Scientist: The binder covers a patch of loops and short helices on a bacterial protein of the cysteine hydrolase family. The target sequence is MTLRAIGIDTALIIIDLQQGTAKNPFIHPIGGVIENASKLVTVFRRHQFPVVFISFRPNARPSRNDSIKTGAQEAPVDFLSPLPALHPAPGDILIEKTTWSAFAGTELDPILKERGITRLVLAGVATSIGVESSARAAYDLGYGLVVVSDAITDLRRETHDNSLERVFPIIAEIGLTVDVIGAFED

The starting design, a 68-residue minibinder, is MRKKTKKFYDSLTPEQKIKLAEIVWWGSQEEQDELFDKMGVKTEEDYEEFIEDIPELFEKDVKKEEKQ

Co-folded model of the target and the binder:
């Protein structure tokens, strides 16, 4: 019901809300998801708690089709960039991932641990892909979790609902954007 | 935009468009490689154009769905 209070041990993780992915045919209008994520960024930054933007680079996994991948470092910067509406700022943490989990093959875990972070607030896309994979990995790594149910969406209703109804309740607190904002300590 | 990309996209059913979005962003390496082969994506320039064109087409469809 009411979220546990959010304090200095908590970071915001925004998953794959970037120029390229935001145009996908998600089951919810993406404008609302972006607006909610922006509110989360604002409150976290105002309290000087870490804000992490995760960007997904498609077809950049350790691949056996290297002819395409040799140019991946020169892919258009804009489609990987966090959305301007999220107001990315100097001092925010930017992580690029090449697969579903924000933790797989990235520096996210050591960066968070160095900052004393033990709890994550998760938002972004897609609910059953990057968000769920990252939530499961974070749970296995010992993080407390909050999933922001009105700041996530998916390409399919069935997979979105499965994540929210069957997976996230086992491993996380679930709340609305307003619940997260209301849980901040003064 | 490549005519081949537009023609391909316009031939898809709504379910096939959802599958396309899954493959382009989060699909397996094999699925992505098969798509790129089919679409003649061979160079960095082909890739850059394709990865910019597909989201634009998605955005147009999403905006149509949002109108009353």
């Amino acid at each position: 019901m009411t979220l546990r209070a959010i304090g200095i041990d908590t970071a915001l993780i925004i998953i794959d809300l970037q120029q390229g992915t935001a145009k996908n045919p998600f089951i919810h209008p993406i404008g609302g998801v972006i607006e909610n994520a922006s509110k989360l960024v604002t409150v976290f930054r105002r309290h000087q708690f870490p804000v992490v933007f995760i960007s997904f680079r498609p077809n950049a996994r350790p691949s056996r089709n290297d002819s395409i991948k040799t140019g991946a470092q020169e892919a258009p910067v804009d489609f990987l960039s966090p959305l301007p509406a999220l107001h990315p700022a100097p001092g925010d943490i930017l992580i690029e991932k090449t697969t579903w989990s924000a933790f797989a093959g990235t520096e996210l875990d050591p960066i968070l641990k160095e900052r004393g972070i033990t709890r994550l607030v998760l938002a972004g896309v897609a609910t059953s892909i990057g968000v769920e994979s990252s939530a499961r990995a974070a749970y296995d790594l010992g993080y407390g979790l909050v999933v922001v149910s009105d700041a996530i969406t998916d390409l399919r209703r069935e997979t979105h609902d499965n994540s929210l109804e069957r997976v996230f309740p086992i491993i996380a607190e679930i709340g609305l954007t307003v619940d997260v904002i209301g849980a901040f300590e003064d | 935009m490549r005519k081949k990309t537009k023609k391909f996209y316009d031939s898809l059913t709504p379910e096939q468009k959802i599958k396309l979005a899954e493959i382009v962003w989060w699909g397996s390496q094999e699925e992505q490689d098969e798509l790129f082969d089919k679409m003649g994506v061979k160079t960095e320039e082909d890739y850059e154009e394709f990865i910019e064109d597909i989201p634009e087409l998605f955005e147009k469809d999403v905006k149509k769905e949002e109108k009353q």

What holds them together?

Colleague: Every structure and binding effect here is inferred by computation, not observed. The binder's Trp25 lies against the target's Pro58 and Phe79, and its Trp26 against Phe56, Trp100 and Ile129. Binder Glu15 and Glu22 form salt bridges with target Arg156.

Scientist: What do E44Q and E48Q do together?

Colleague: Predicted binding is greatly reduced. Binder Glu44 sits near the target's like-charged Glu74, which Glu48 only grazes. Removing those charges sounds helpful, but the variant has no reliable placement on the target, so contacts cannot explain the loss.

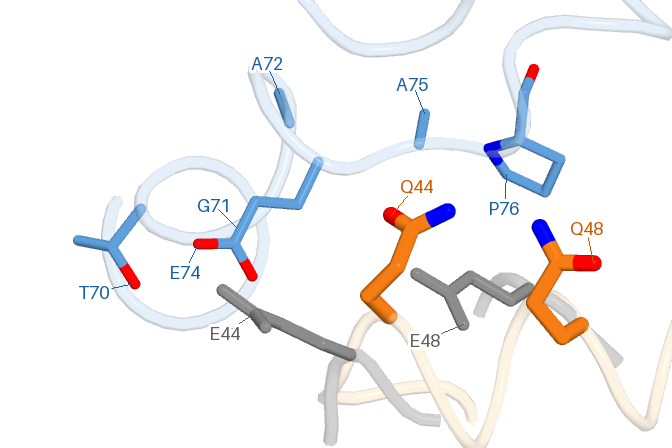
E44Q and E48Q overlaid on the earlier pose near target Glu74 and Pro76, with old side chains gray, new ones orange and target residues blue. The close-ups each come from a single predicted structure, whose polar contacts are dashed; some don't hold up in repeat predictions, and the text doesn't count them.

Scientist: And E15M with F36L?

Colleague: That design is far inferior by the score, and its position is uncertain. Methionine cannot keep Glu15's salt bridge to target Arg156, and leucine offers less surface than Phe36 does to target Asn59 and Ile68. Either could matter.

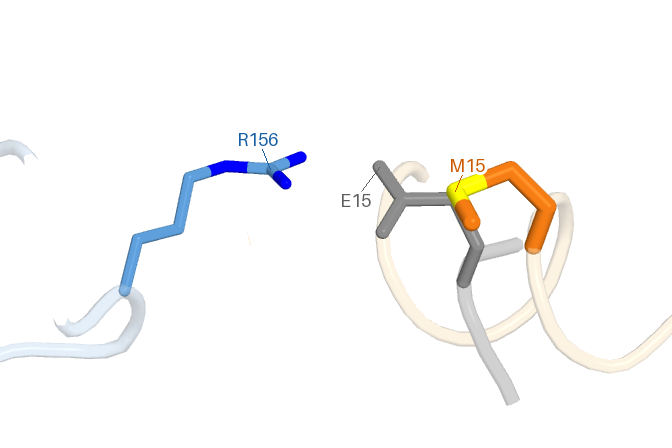
E15M overlaid on the earlier pose beside target Arg156.

Scientist: What about K19E with E44Q?

Colleague: Predicted binding is improved, and this becomes the current lead. Binder position 19 only brushes target Arg156, before and after. Gln44 replaces the likely repulsion from Glu74 with hydrogen bonds to the backbone of target Ser67 and Lys69, while binder Asp33 gains a salt bridge to Arg64. Neither substitution is isolated, but the earlier loss now seems to involve E48Q, alone or in combination.

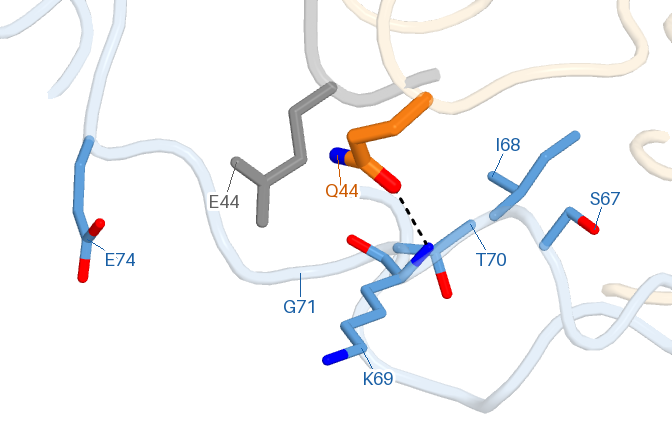
E44Q with target Ser67, Lys69 and Glu74.

Scientist: How do I18Y and V62W fare?

Colleague: They sharply reduce predicted binding. Binder Ile18 and Val62 both rest on target Pro25, with Ile18 also meeting Leu155 and Arg156. Large rings may crowd that edge, though no dependable pose emerges to confirm it.

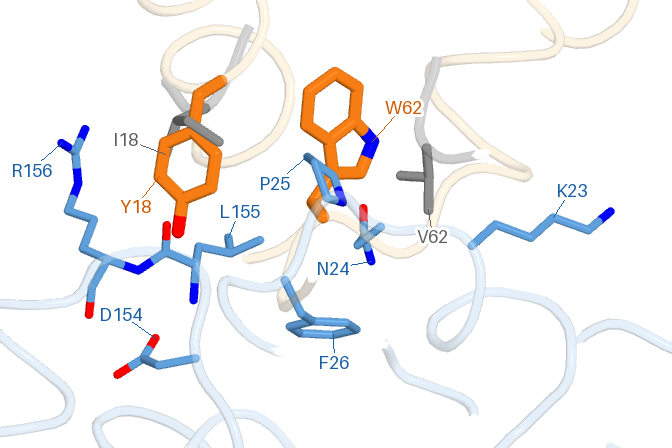
I18Y and V62W overlaid on the earlier pose around target Pro25, Leu155 and Arg156.

Scientist: Suppose the substitutions are F36N and P55A.

Colleague: The result is superior by the score, so both join the current lead. Binder Phe36 by now hardly reaches target Ile68, whereas Asn36 hydrogen-bonds to Asn59. Ala55 keeps proline's contact with target Lys23 and adds Phe79, and alanine generally suits a helix better. Binder Trp26 also gains a hydrogen bond to target Asp16, although Trp25 loses its bond to Asn24.

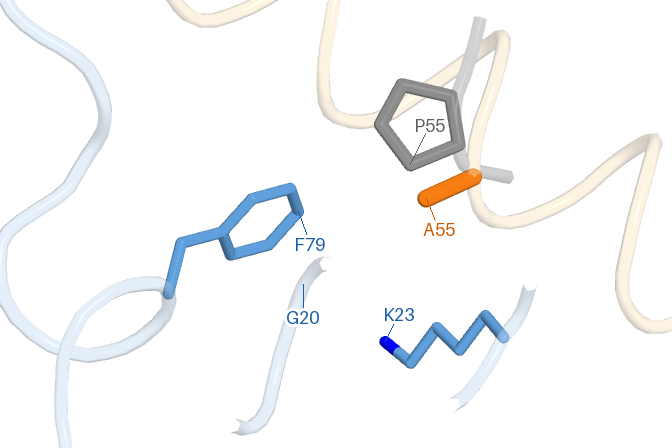
P55A with target Gly20, Lys23 and Phe79.

Scientist: What happens with E48M and F58L?

Colleague: Predicted binding is improved, and the current lead takes both. Binder Glu48 lies against target Pro76, while Met48 reaches Phe79 and Leu80, a nonpolar surface that plausibly suits it better. Leu58 keeps phenylalanine's contact with target Pro25. Binder Trp25 adds Phe56 and Leu80 to its partners, though Ile18 lets go of Pro25 and Leu155.

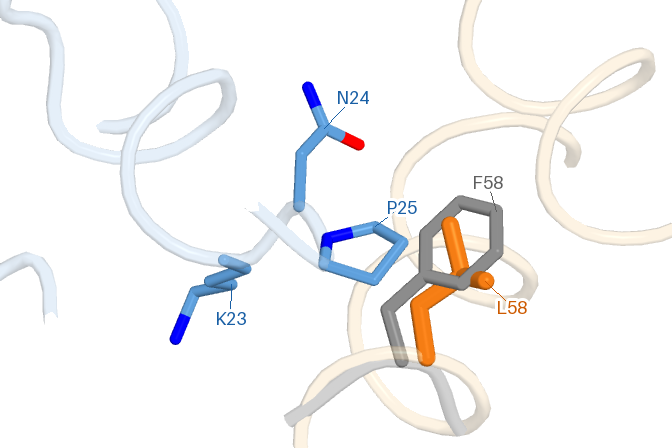
F58L with target Lys23, Asn24 and Pro25.

Scientist: And M48F with L58I?

Colleague: Predicted binding is heavily reduced. Binder Phe48 spreads over target Pro58, Ala75, Pro76 and Phe79 but leaves Leu80, and Ile58 touches Asn24 as well as Pro25. Meanwhile binder Trp25 loses Phe56 and Leu80. The rigid ring may disturb that tryptophan's seat, or branched isoleucine may suit the helix less.

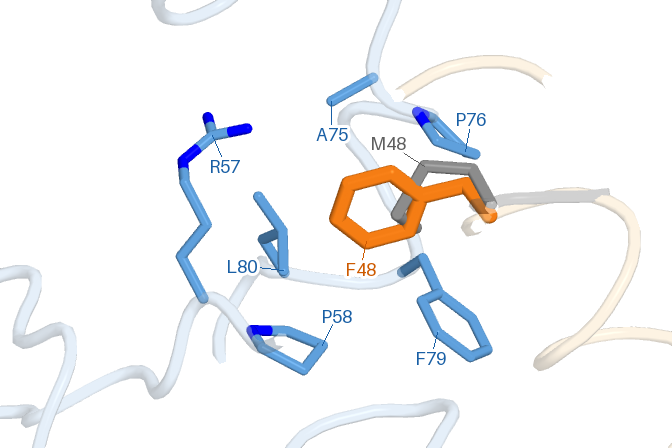
M48F with target Pro58, Ala75, Pro76, Phe79 and Leu80.

Scientist: What comes of K42R with E52G?

Colleague: By the score it falls far below the current lead. Binder position 42, in a loop, only skims target Ile68 either way. Gly52 gives up glutamate's contact with target Phe79 and may loosen the helix, making it the likelier cause. The bond from binder Trp26 to target Asp16 also disappears.

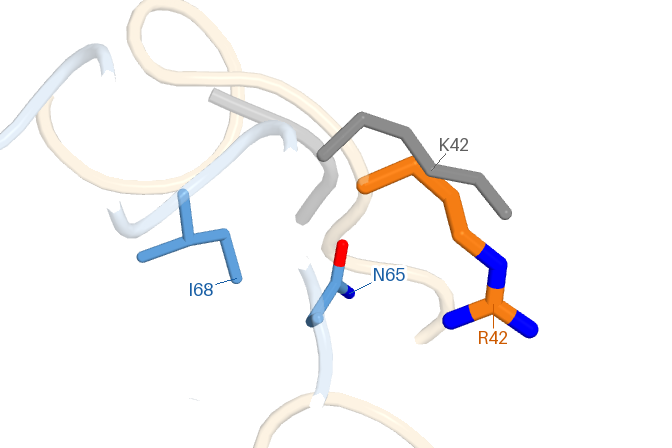
K42R with target Asn65 and Ile68.

Scientist: How about E22D and D33P?

Colleague: Predicted binding is greatly reduced, with no trustworthy pose. Binder Glu22 touches target Leu155 and pairs with Arg156, a reach that aspartate may lack. Proline cannot make Asp33's hydrogen bond to target Ser63 and may distort the binder's third helix.

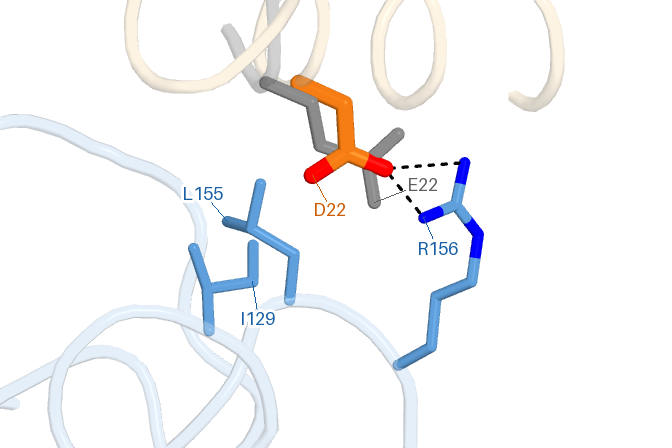
E22D with target Ile129, Leu155 and Arg156.

Scientist: What do Q32I and A55G give?

Colleague: A much inferior design by the score. Binder Gln32 hydrogen-bonds to the backbone of target Asn59, which the isoleucine side chain cannot do; it lies on Pro62 instead. Gly55 loses target Phe79 and scarcely meets Lys23. Both losses probably hurt, and binder Trp26 again parts from Asp16.

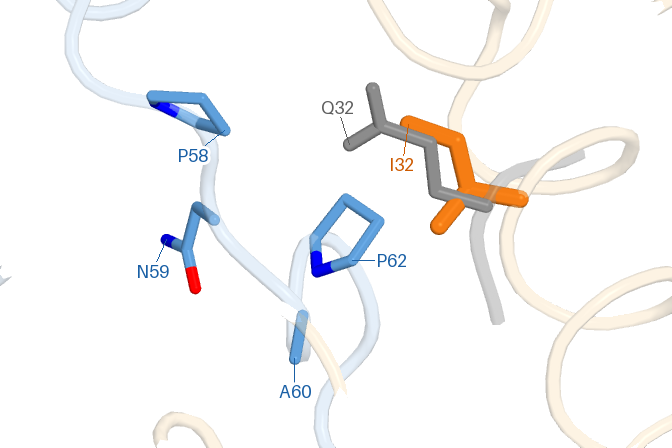
Q32I with target Pro58, Asn59 and Pro62.

Scientist: And V41L with E52Q?

Colleague: Predicted binding is reduced. Binder Val41 has only a glancing contact with target Ile68, and leucine has no lasting one. Gln52 still rests on target Phe79. These local changes explain little, although binder Gln44 loses a hydrogen bond it makes to Asn59 in the current lead.

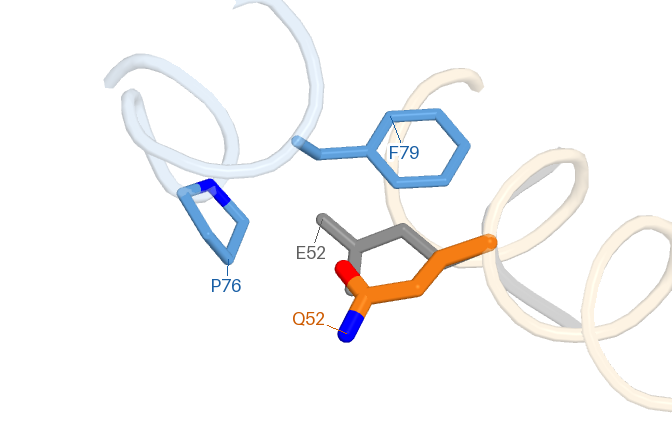
E52Q with target Pro76 and Phe79.

Scientist: What is the effect of Q29K and Q44N?

Colleague: The pair is far inferior by the score. In the current lead, both binder glutamines hydrogen-bond to target Asn59, and Gln29 also bonds to the backbone of Ala60 and Arg61. Lys29 merely lies against target Ser63 and Ile68, and the shorter Asn44 against Gln73. Losing that polar network probably explains the drop.

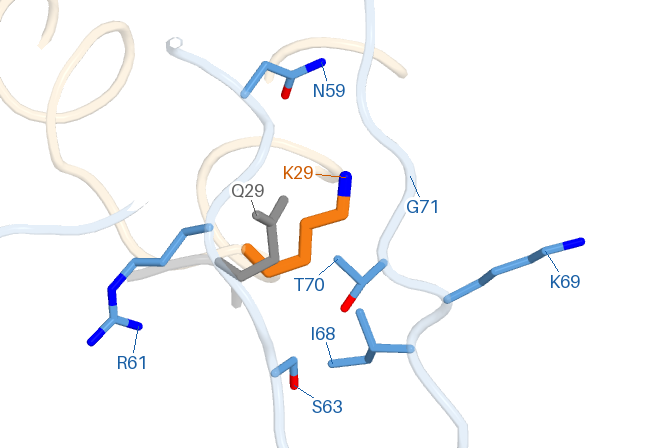
Q29K with target Asn59, Arg61, Ser63 and Ile68.

Scientist: How does V41A with L58R compare?

Colleague: Predicted binding is strongly reduced. Binder Ala41 stays on the fringe near target Ile68. Arg58 still touches target Pro25 but brings a positive charge near Lys23, which may be unwelcome. Farther off, binder Trp26 loses its bond to target Asp16, and Asp37 its salt bridge to Arg64.

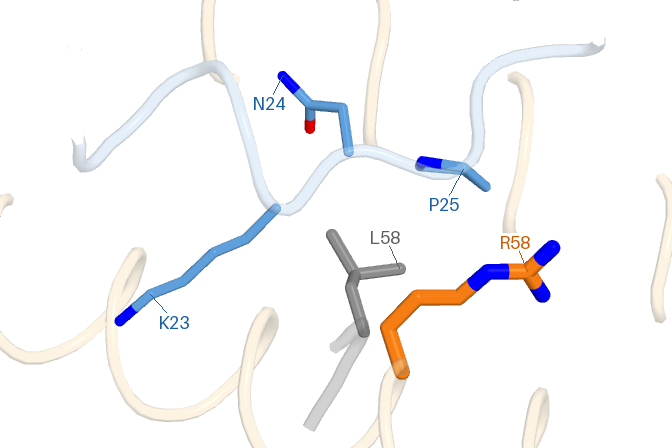
L58R with target Lys23, Asn24 and Pro25.

Scientist: And E19W with E52L?

Colleague: That design is inferior by the score. Binder Trp19 is as marginal to target Arg156 as glutamate is, and Leu52 keeps the Phe79 contact. Binder Glu34 even gains a salt bridge to target Arg64, so the contacts leave this decline unexplained.

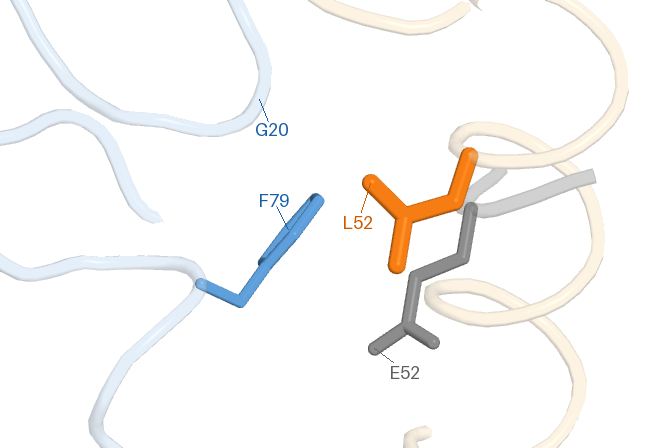
E52L with target Gly20 and Phe79.

Scientist: What about L58K with E59D?

Colleague: Predicted binding is reduced by a wide margin. Binder Lys58 trades contact with target Pro25 for a hydrogen bond to Asn24. The shorter Asp59 still touches target Lys23 but loses the salt bridge. Either change could contribute, and binder Trp26 also loses Asp16.

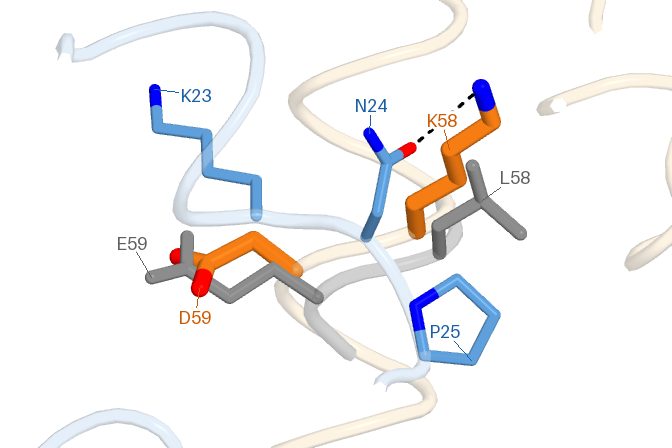
L58K and E59D with target Lys23, Asn24 and Pro25.

Scientist: Which design is best overall?

Colleague: The current lead, carrying K19E, F36N, E44Q, E48M, P55A and F58L. Its predicted binding is greatly improved over the start, and its interface is modelled with confidence. Its sequence is MRKKTKKFYDSLTPEQKIELAEIVWWGSQEEQDELNDKMGVKTQEDYMEFIEDIAELLEKDVKKEEKQ

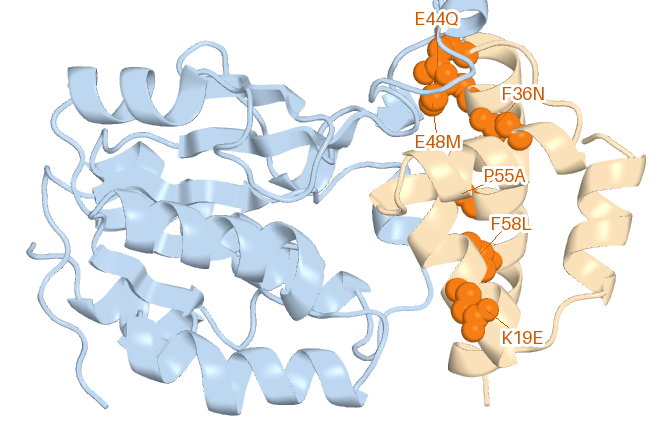
The final complex, with the target pale blue, the binder pale orange and side chains that differ from the start as orange spheres.

Scientist: So what does this target want from a binder?

Colleague: The predictions favor a nonpolar core with well-matched polar neighbors, though paired substitutions leave individual credit uncertain. Binder Trp25 and Trp26, never varied, fill the core around target Thr21 and Phe56, with Trp26 bonded to Asp16. Flexible Met48 and small Ala55 join Ile51 and Glu52 against target Phe79, while Leu58 and Val62 cover Pro25.

Around target Asn59, they favor amide side chains: binder Gln29, Gln32, Asn36 and Gln44. Acidic residues suit the target's positive charges, with binder Glu15 and Glu22 at Arg156, Asp37 at Arg64 and Glu59 at Lys23.

On the binder, the predictions argue against glycine at 52 or 55, proline at 33, large rings at 18, 48 or 62, positive charge at 29 or 58, and shorter side chains at 22, 44 or 59.